Researcher: Which surface of the target does this binder cover? The target is an Impact N-terminal domain-containing protein from Helicobacter, and the design is a 69-residue minibinder.

Target: MKTLASQATKQMPIQAIGSFESKGSKFLSFLFPFAQFNESLSSLKEQHPKAVHFVSASRHYNEYGQILESFDDDKEPRGSSGTPSLNVLRGEELVEVGVVIVRYFGGTLLGVGGLVRAYTNAVQNAIESAKMQGLLVDYIHAETFELQIAYSALSVCEYEAKKLGLCFEKEAFLPFGVQVRVQGEKKYLEMFKTMYNNNFVFIANPK

Starting binder: MRYIRLPIEEPDGTRYVFNFVSDDGRTARIEVTRTNADGPRRRNFFLTDAQDFTEEQIMDIFREVARLV

A model of the two together, with the target as the first chain:
Amino acid sequence: MKTLASQATKQMPIQAIGSFESKGSKFLSFLFPFAQFNESLSSLKEQHPKAVHFVSASRHYNEYGQILESFDDDKEPRGSSGTPSLNVLRGEELVEVGVVIVRYFGGTLLGVGGLVRAYTNAVQNAIESAKMQGLLVDYIHAETFELQIAYSALSVCEYEAKKLGLCFEKEAFLPFGVQVRVQGEKKYLEMFKTMYNNNFVFIANPK
Amino acid sequence: MRYIRLPIEEPDGTRYVFNFVSDDGRTARIEVTRTNADGPRRRNFFLTDAQDFTEEQIMDIFREVARLV
């Protein structure tokens, strides 16, 4: 997975811009970090009061480590704009990003096929701009598993977590055990949880 | 196949309708409509790694997508 190198402030919500033009219509695409999606969309609506459509798409991880994808056609014909835009994000394996395409109508109808091509090209051009600027970085989604481990099992669990490349943090020492946070890639975290289920030495408090 | 339609009204009169559909138990589609004084807004969502959803997980997903519409 790849994402945009994010800026530290909300005042810089837009990382890469593309454009496409067809039959007088102009399609301006804005690729930005997902954390700034609502603010970026609102700002673009203020900056482009005469635009006819604000089509959007996004891909991000939720708290369960699932990819949540979304789109909005913003009154374009169904399937002509949001879905093609999302498909470009999917094909580029981008995550923790959103894109908004601002359309100015050029007086000539493009038809559904023309719209699909125009939105696809506009989003591709924003991504190409990000590549040319060196803004795309690798993204690894880390998950967290919190549990209580008996003192007798602590050393074994810490060893096994480190062997799997997981981060193992002792958060609190309790009368009956240690509150621990284990963090890392889903596949290795699931292997660690499997060891937990088979051993019965853990005191689980999963989140 | 799992289908959920959940209408909710907030005290300020804002209304949400959540439509959740999972044909295969692995992926889900969610449509959210929010209606307030400014009119209706609608947004479509997909989950691409959706294993067996608990009711608590579905409600958490609805809360998240309500913030995104």

Modeller: It covers the edge of a beta sheet, with the neighbouring turn and helix. The binder's fourth strand pairs with that edge, and its helix lies alongside. All structures and binding outcomes here are computed, not measured.

Researcher: The first round introduces I61V and E64L in the binder's helix. I61 grazes target N62 and Q66, while E64 hydrogen-bonds to target H60 and rests against N62 and L68. What happens to binding?

Modeller: Predicted binding decreases sharply, and no reliable pose emerges. Leucine may suit this partly polar patch poorly, but I61V could also be responsible. The starting design remains the current lead.

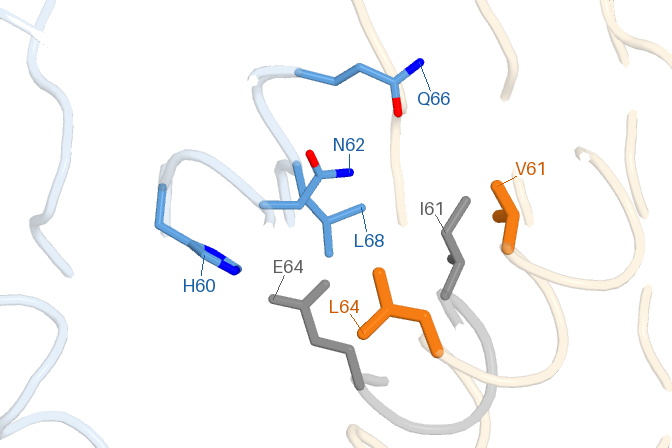
Binder edits E64L and I61V near target H60, N62, Q66 and L68, with old side chains gray, new ones orange and target residues blue. Throughout, dashed lines are the polar contacts of just the one model drawn; only those that persist from model to model count as bonds in the text.

Researcher: Tell me if R43M with A50D compromises binding. On the pairing strand, R43 lies against target F37, S70 and F71 and hydrogen-bonds to S56 and S70. Loop residue A50 brushes target Q66.

Modeller: Yes, modelled binding is severely compromised. The binder sits differently, and neither new residue keeps a stable contact. Methionine cannot reproduce arginine's hydrogen bonds, a plausible cause, though A50D may contribute.

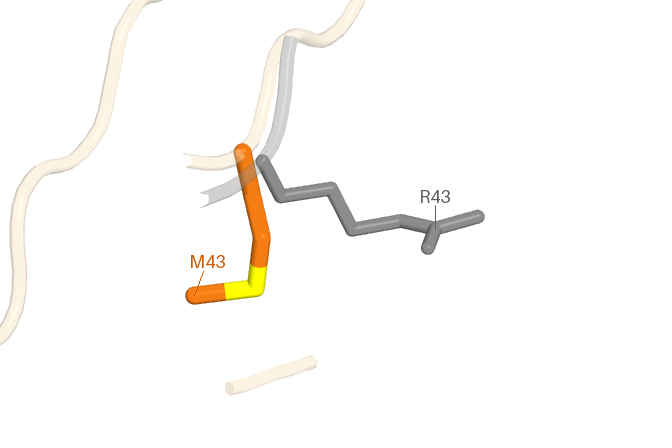
R43M, with the old binder laid onto the new pose and no target residue near enough to draw.

Researcher: Explain what R43M does alongside N44H. Binder N44 touches target F71 and pairs with its backbone.

Modeller: The combination impairs predicted binding. The pose changes, with neither residue steadily engaged. Losing arginine is the common suspect in these two rounds, but neither isolates it.

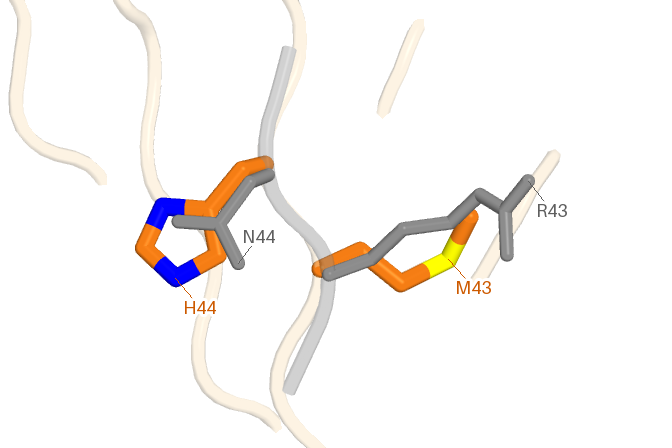
R43M and N44H, with the old binder laid onto the new pose and no target residue within drawing range.

Researcher: Does R41Y with D60M lose or gain affinity relative to the current lead? Strand residue R41 sits near the like-charged target K45. Helix residue D60, near the acidic target E63, rests on and hydrogen-bonds to target Y64.

Modeller: It loses a great deal of predicted affinity. Y41 hydrogen-bonds to target D72, and M60 still touches target Y64 without the hydrogen bond. Binder R43 also stops packing against target S70. These losses may outweigh any relief of charge repulsion.

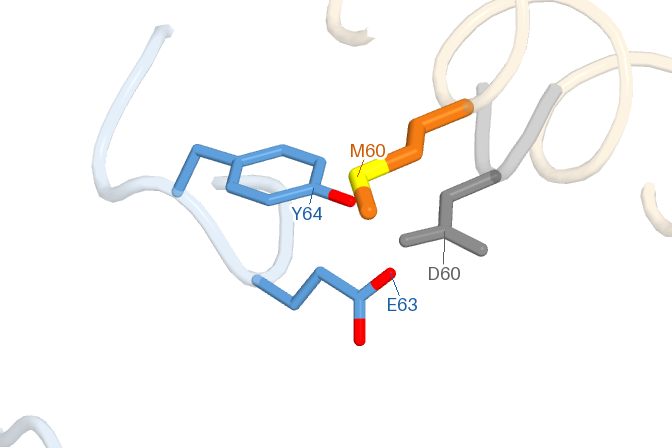
D60M beside target E63 and Y64.

Researcher: Is R41W with D49A expected to keep, gain or lose binding? Loop residue D49 only skims target Q66.

Modeller: It is predicted to lose binding heavily. There is no dependable pose, and the sparse original contacts don't explain why.

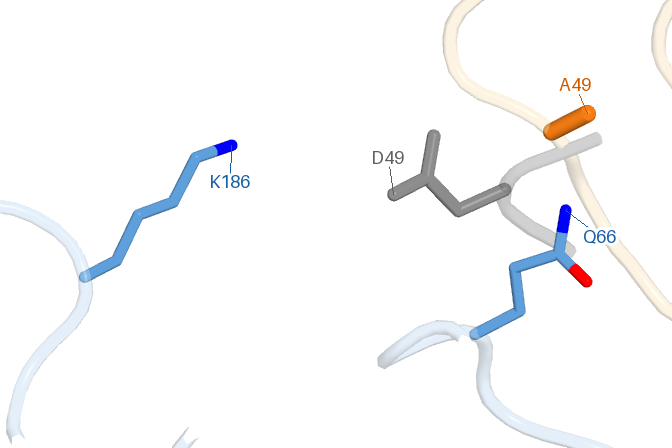
D49A with target Q66 and K186.

Researcher: Is T48V expected to increase affinity? On the strand, T48 pairs backbone to backbone with target I67.

Modeller: No, a large decrease is expected. The pose shifts and V48 has no lasting contact. Valine is about threonine's size but has a methyl in place of the hydroxyl, which suggests that the hydroxyl matters here.

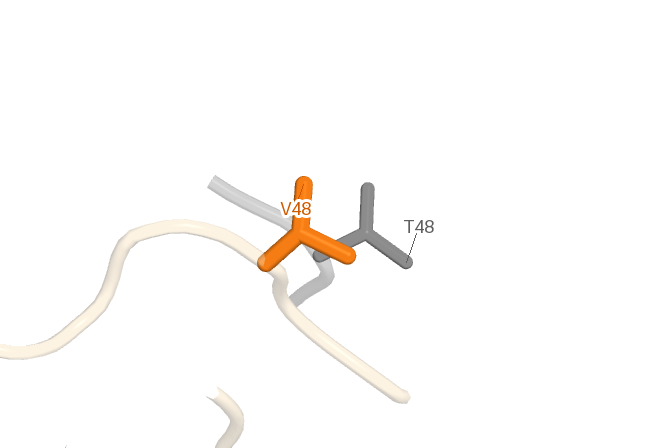
T48V, with the old binder overlaid on the new pose and no target residue close enough to show.

Researcher: Next come R43T and L47I. R43 has its network around target S70, and strand residue L47 leans on target L68. What happens to binding?

Modeller: Computed binding decreases steeply. T43 only grazes target S70 and F71. I47 meets target Q66 and L68, and binder R41 gains a salt bridge to target D72. Threonine is probably too short to replace arginine, although the isoleucine's share is unknown.

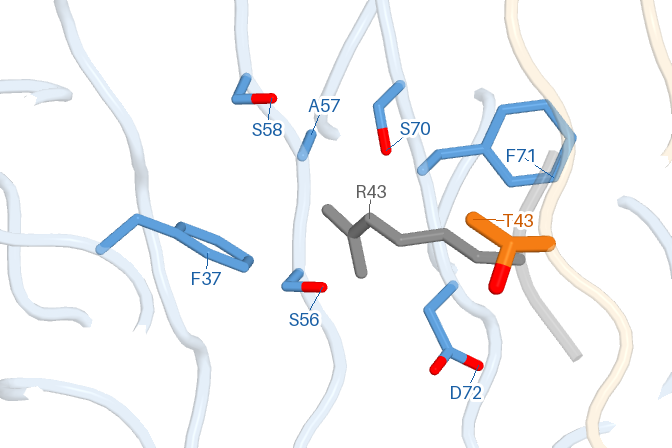
R43T among target F37, S56, S70, F71 and D72.

Researcher: Tell me if R43W, replacing that same arginine on its own, compromises binding.

Modeller: Yes, predicted binding is badly compromised, with no trustworthy pose. Bulk is apparently insufficient, and the target's serines may need arginine's flexible reach and hydrogen-bonding tip.

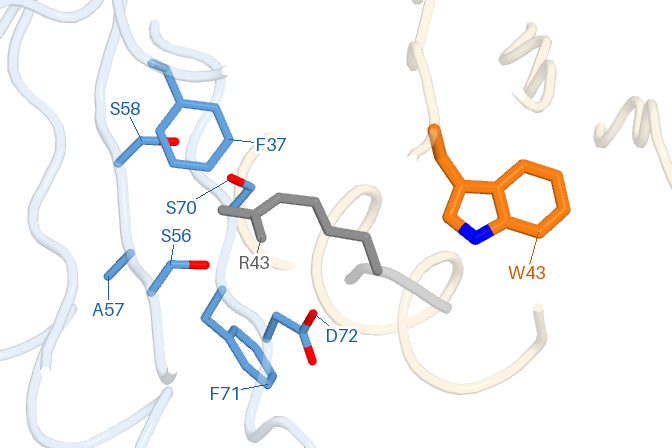
R43W laid onto the earlier design's pose, among target F37, S56, S70, F71 and D72.

Researcher: Explain what D60M does with L68G. D60 bonds to target Y64, and the binder's own L68, late in its helix, touches target F34.

Modeller: They impair modelled binding. M60 stays against target Y64, but G68 has no steady contact. The strand adds contacts with target E69, S70 and D72, while binder R43 loses its packing against target S70 and binder E64 its bond to target H60. Glycine may cost both hydrophobic contact and helix stability, though D60M could contribute.

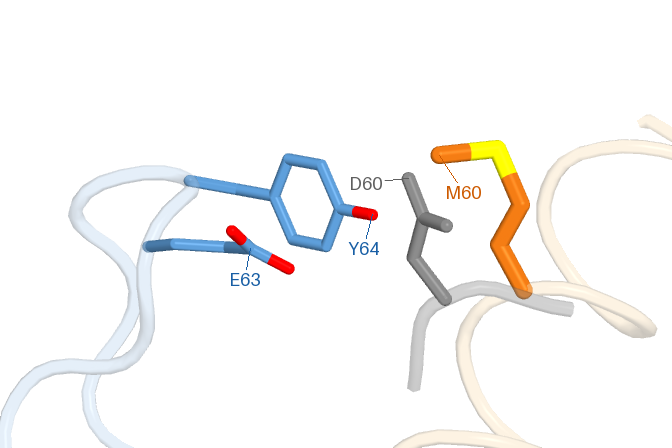
D60M next to target E63 and Y64.

Researcher: Does F46V lose or gain affinity against the current lead, still the starting design? Strand residue F46 pairs with the backbone of target E69, and its ring contacts target F71 and L86.

Modeller: It gains predicted affinity and becomes the current lead. V46 keeps the backbone bond but gives up the ring's packing. Binder D60 no longer sits close to target E63, binder R42 approaches the like-charged target R78, and binder E64 loses its bond to target H60. Those contacts don't readily explain the gain, but valine's preference for strands may steady the pairing.

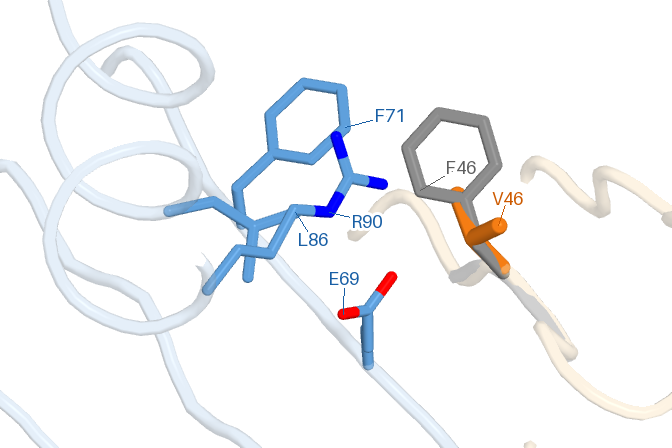
F46V with target E69, F71, L86 and R90.

Researcher: Is adding A50V and F53M expected to keep, gain or lose binding? Both loop residues lightly touch target Q66.

Modeller: It is expected to gain binding, and both edits join the current lead. The new side chains still only brush Q66. However, binder T48 adds hydrogen bonds to target Q66 and the I67 backbone, while losing packing against target E69. Binder R43 trades packing against target F71 for a salt bridge to D72. One or both edits may help the loop seat the strand.

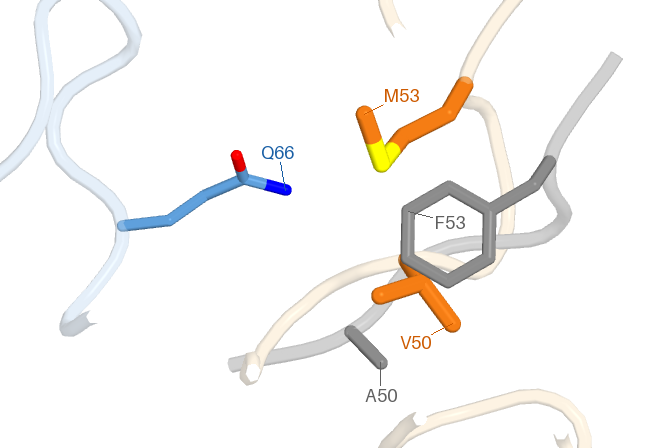
F53M and A50V near target Q66.

Researcher: Are V46L and V50R expected to increase affinity? V46 pairs with target E69, and V50 skims target Q66.

Modeller: No, a decrease is expected. Both positions keep those contacts, and binder E64 now meets target N62. But binder T48 loses backbone bonds to target Q66 and I67, and R43 loses its salt bridge. Either edit might unsettle the strand, since each removes a conformationally restricted valine.

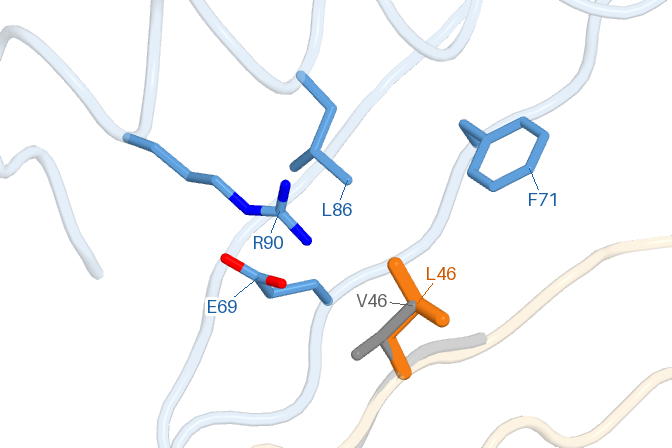
V46L with target E69, F71, L86 and R90.

Researcher: This round introduces R29V and R43M. R29, on the binder's third strand, has no stable target contact. R43 now touches target F37 and bonds to S56, S70 and D72. What happens to binding?

Modeller: Predicted binding decreases. V29 remains unengaged, M43 merely brushes target S70 and F71, and binder R41 is no longer near target K45. The missing arginine network is the likelier cause.

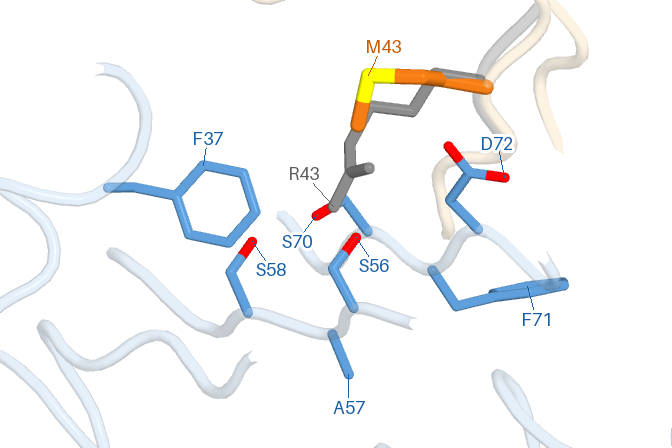
R43M among target F37, S56, S70, F71 and D72.

Researcher: Tell me if L47K with Q57V compromises binding. L47 rests against target Q66 and L68, and helix residue Q57 against target Y64.

Modeller: Yes, computed binding is greatly compromised. The binder takes another pose, where neither residue holds a contact. A charge beside the target's hydrophobic L68 is probably costly, though Q57V may also matter.

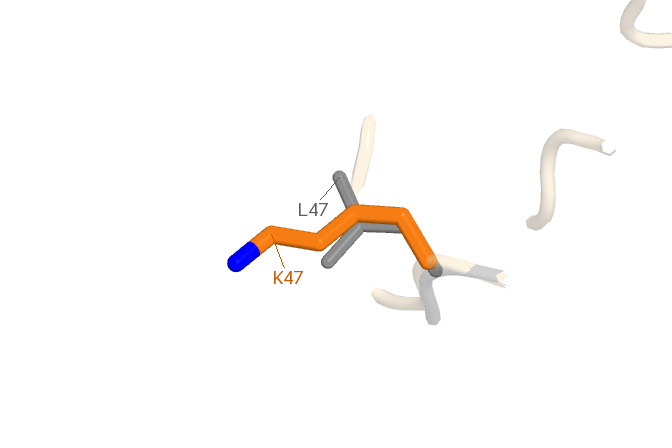
L47K, with the old binder superposed on the new pose and no target residue near enough to appear.

Researcher: Explain what N44D and L68M do. Binder N44 pairs with and touches target F71, and binder L68 contacts target F34.

Modeller: They enhance predicted binding and join the current lead. D44 keeps the same contacts, while M68 reaches both target F34 and F37. Binder R43 regains packing against target F71 but loses its salt bridge, binder R67 makes a backbone hydrogen bond to target N38, and binder R42 nears target R78 again. Flexible methionine may fit the two aromatic rings better, but neither edit can be credited alone.

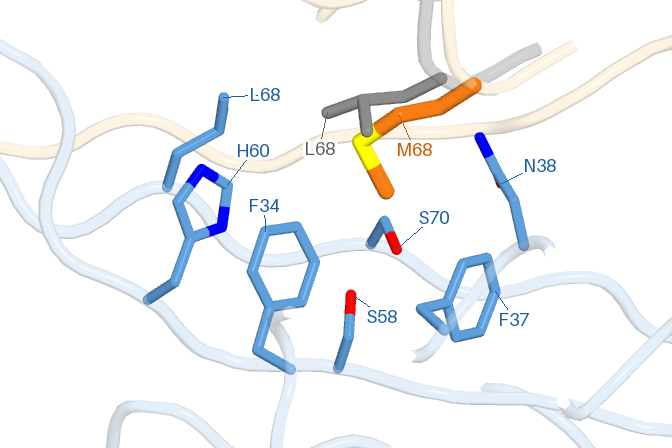
Binder L68M with target F34, F37, N38, H60 and L68.

Researcher: Which design is best overall?

Modeller: The one carrying N44D, F46V, A50V, F53M and L68M. It is predicted to bind far better than the start, with a confidently modelled interface.

Final binder: MRYIRLPIEEPDGTRYVFNFVSDDGRTARIEVTRTNADGPRRRDFVLTDVQDMTEEQIMDIFREVARMV

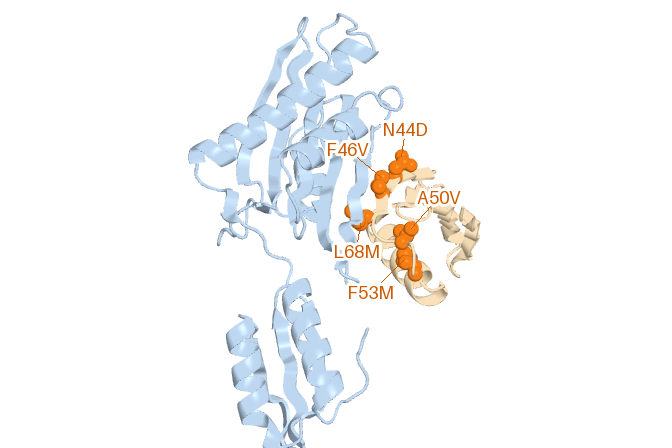
The final complex, with the target pale blue, the binder pale orange and side chains that differ from the start as orange spheres.

Researcher: So what does this target want from a binder?

Modeller: The predictions favor a strand, binder positions 43 to 48, paired with target I67, E69 and F71. They favor arginine at 43 to reach the target's serines, threonine at 48, and valine over phenylalanine at 46. Hydrophobic binder F45 and L47 cover target L68, and aspartate is accommodated at 44. In the following loop, V50 and M53 are favored as a pair.

On the binder's helix, Q57, D60 and I61 gather around target Y64, E64 offers a polar partner to target H60, and M68 covers target F34 and F37.

The clearest things to avoid are replacing R43 and removing the hydroxyl at 48. On the weaker evidence of paired edits, the predictions also disfavor aromatics at binder position 41, lysine at 47, hydrophobic replacements at 60 or 64, and glycine at 68.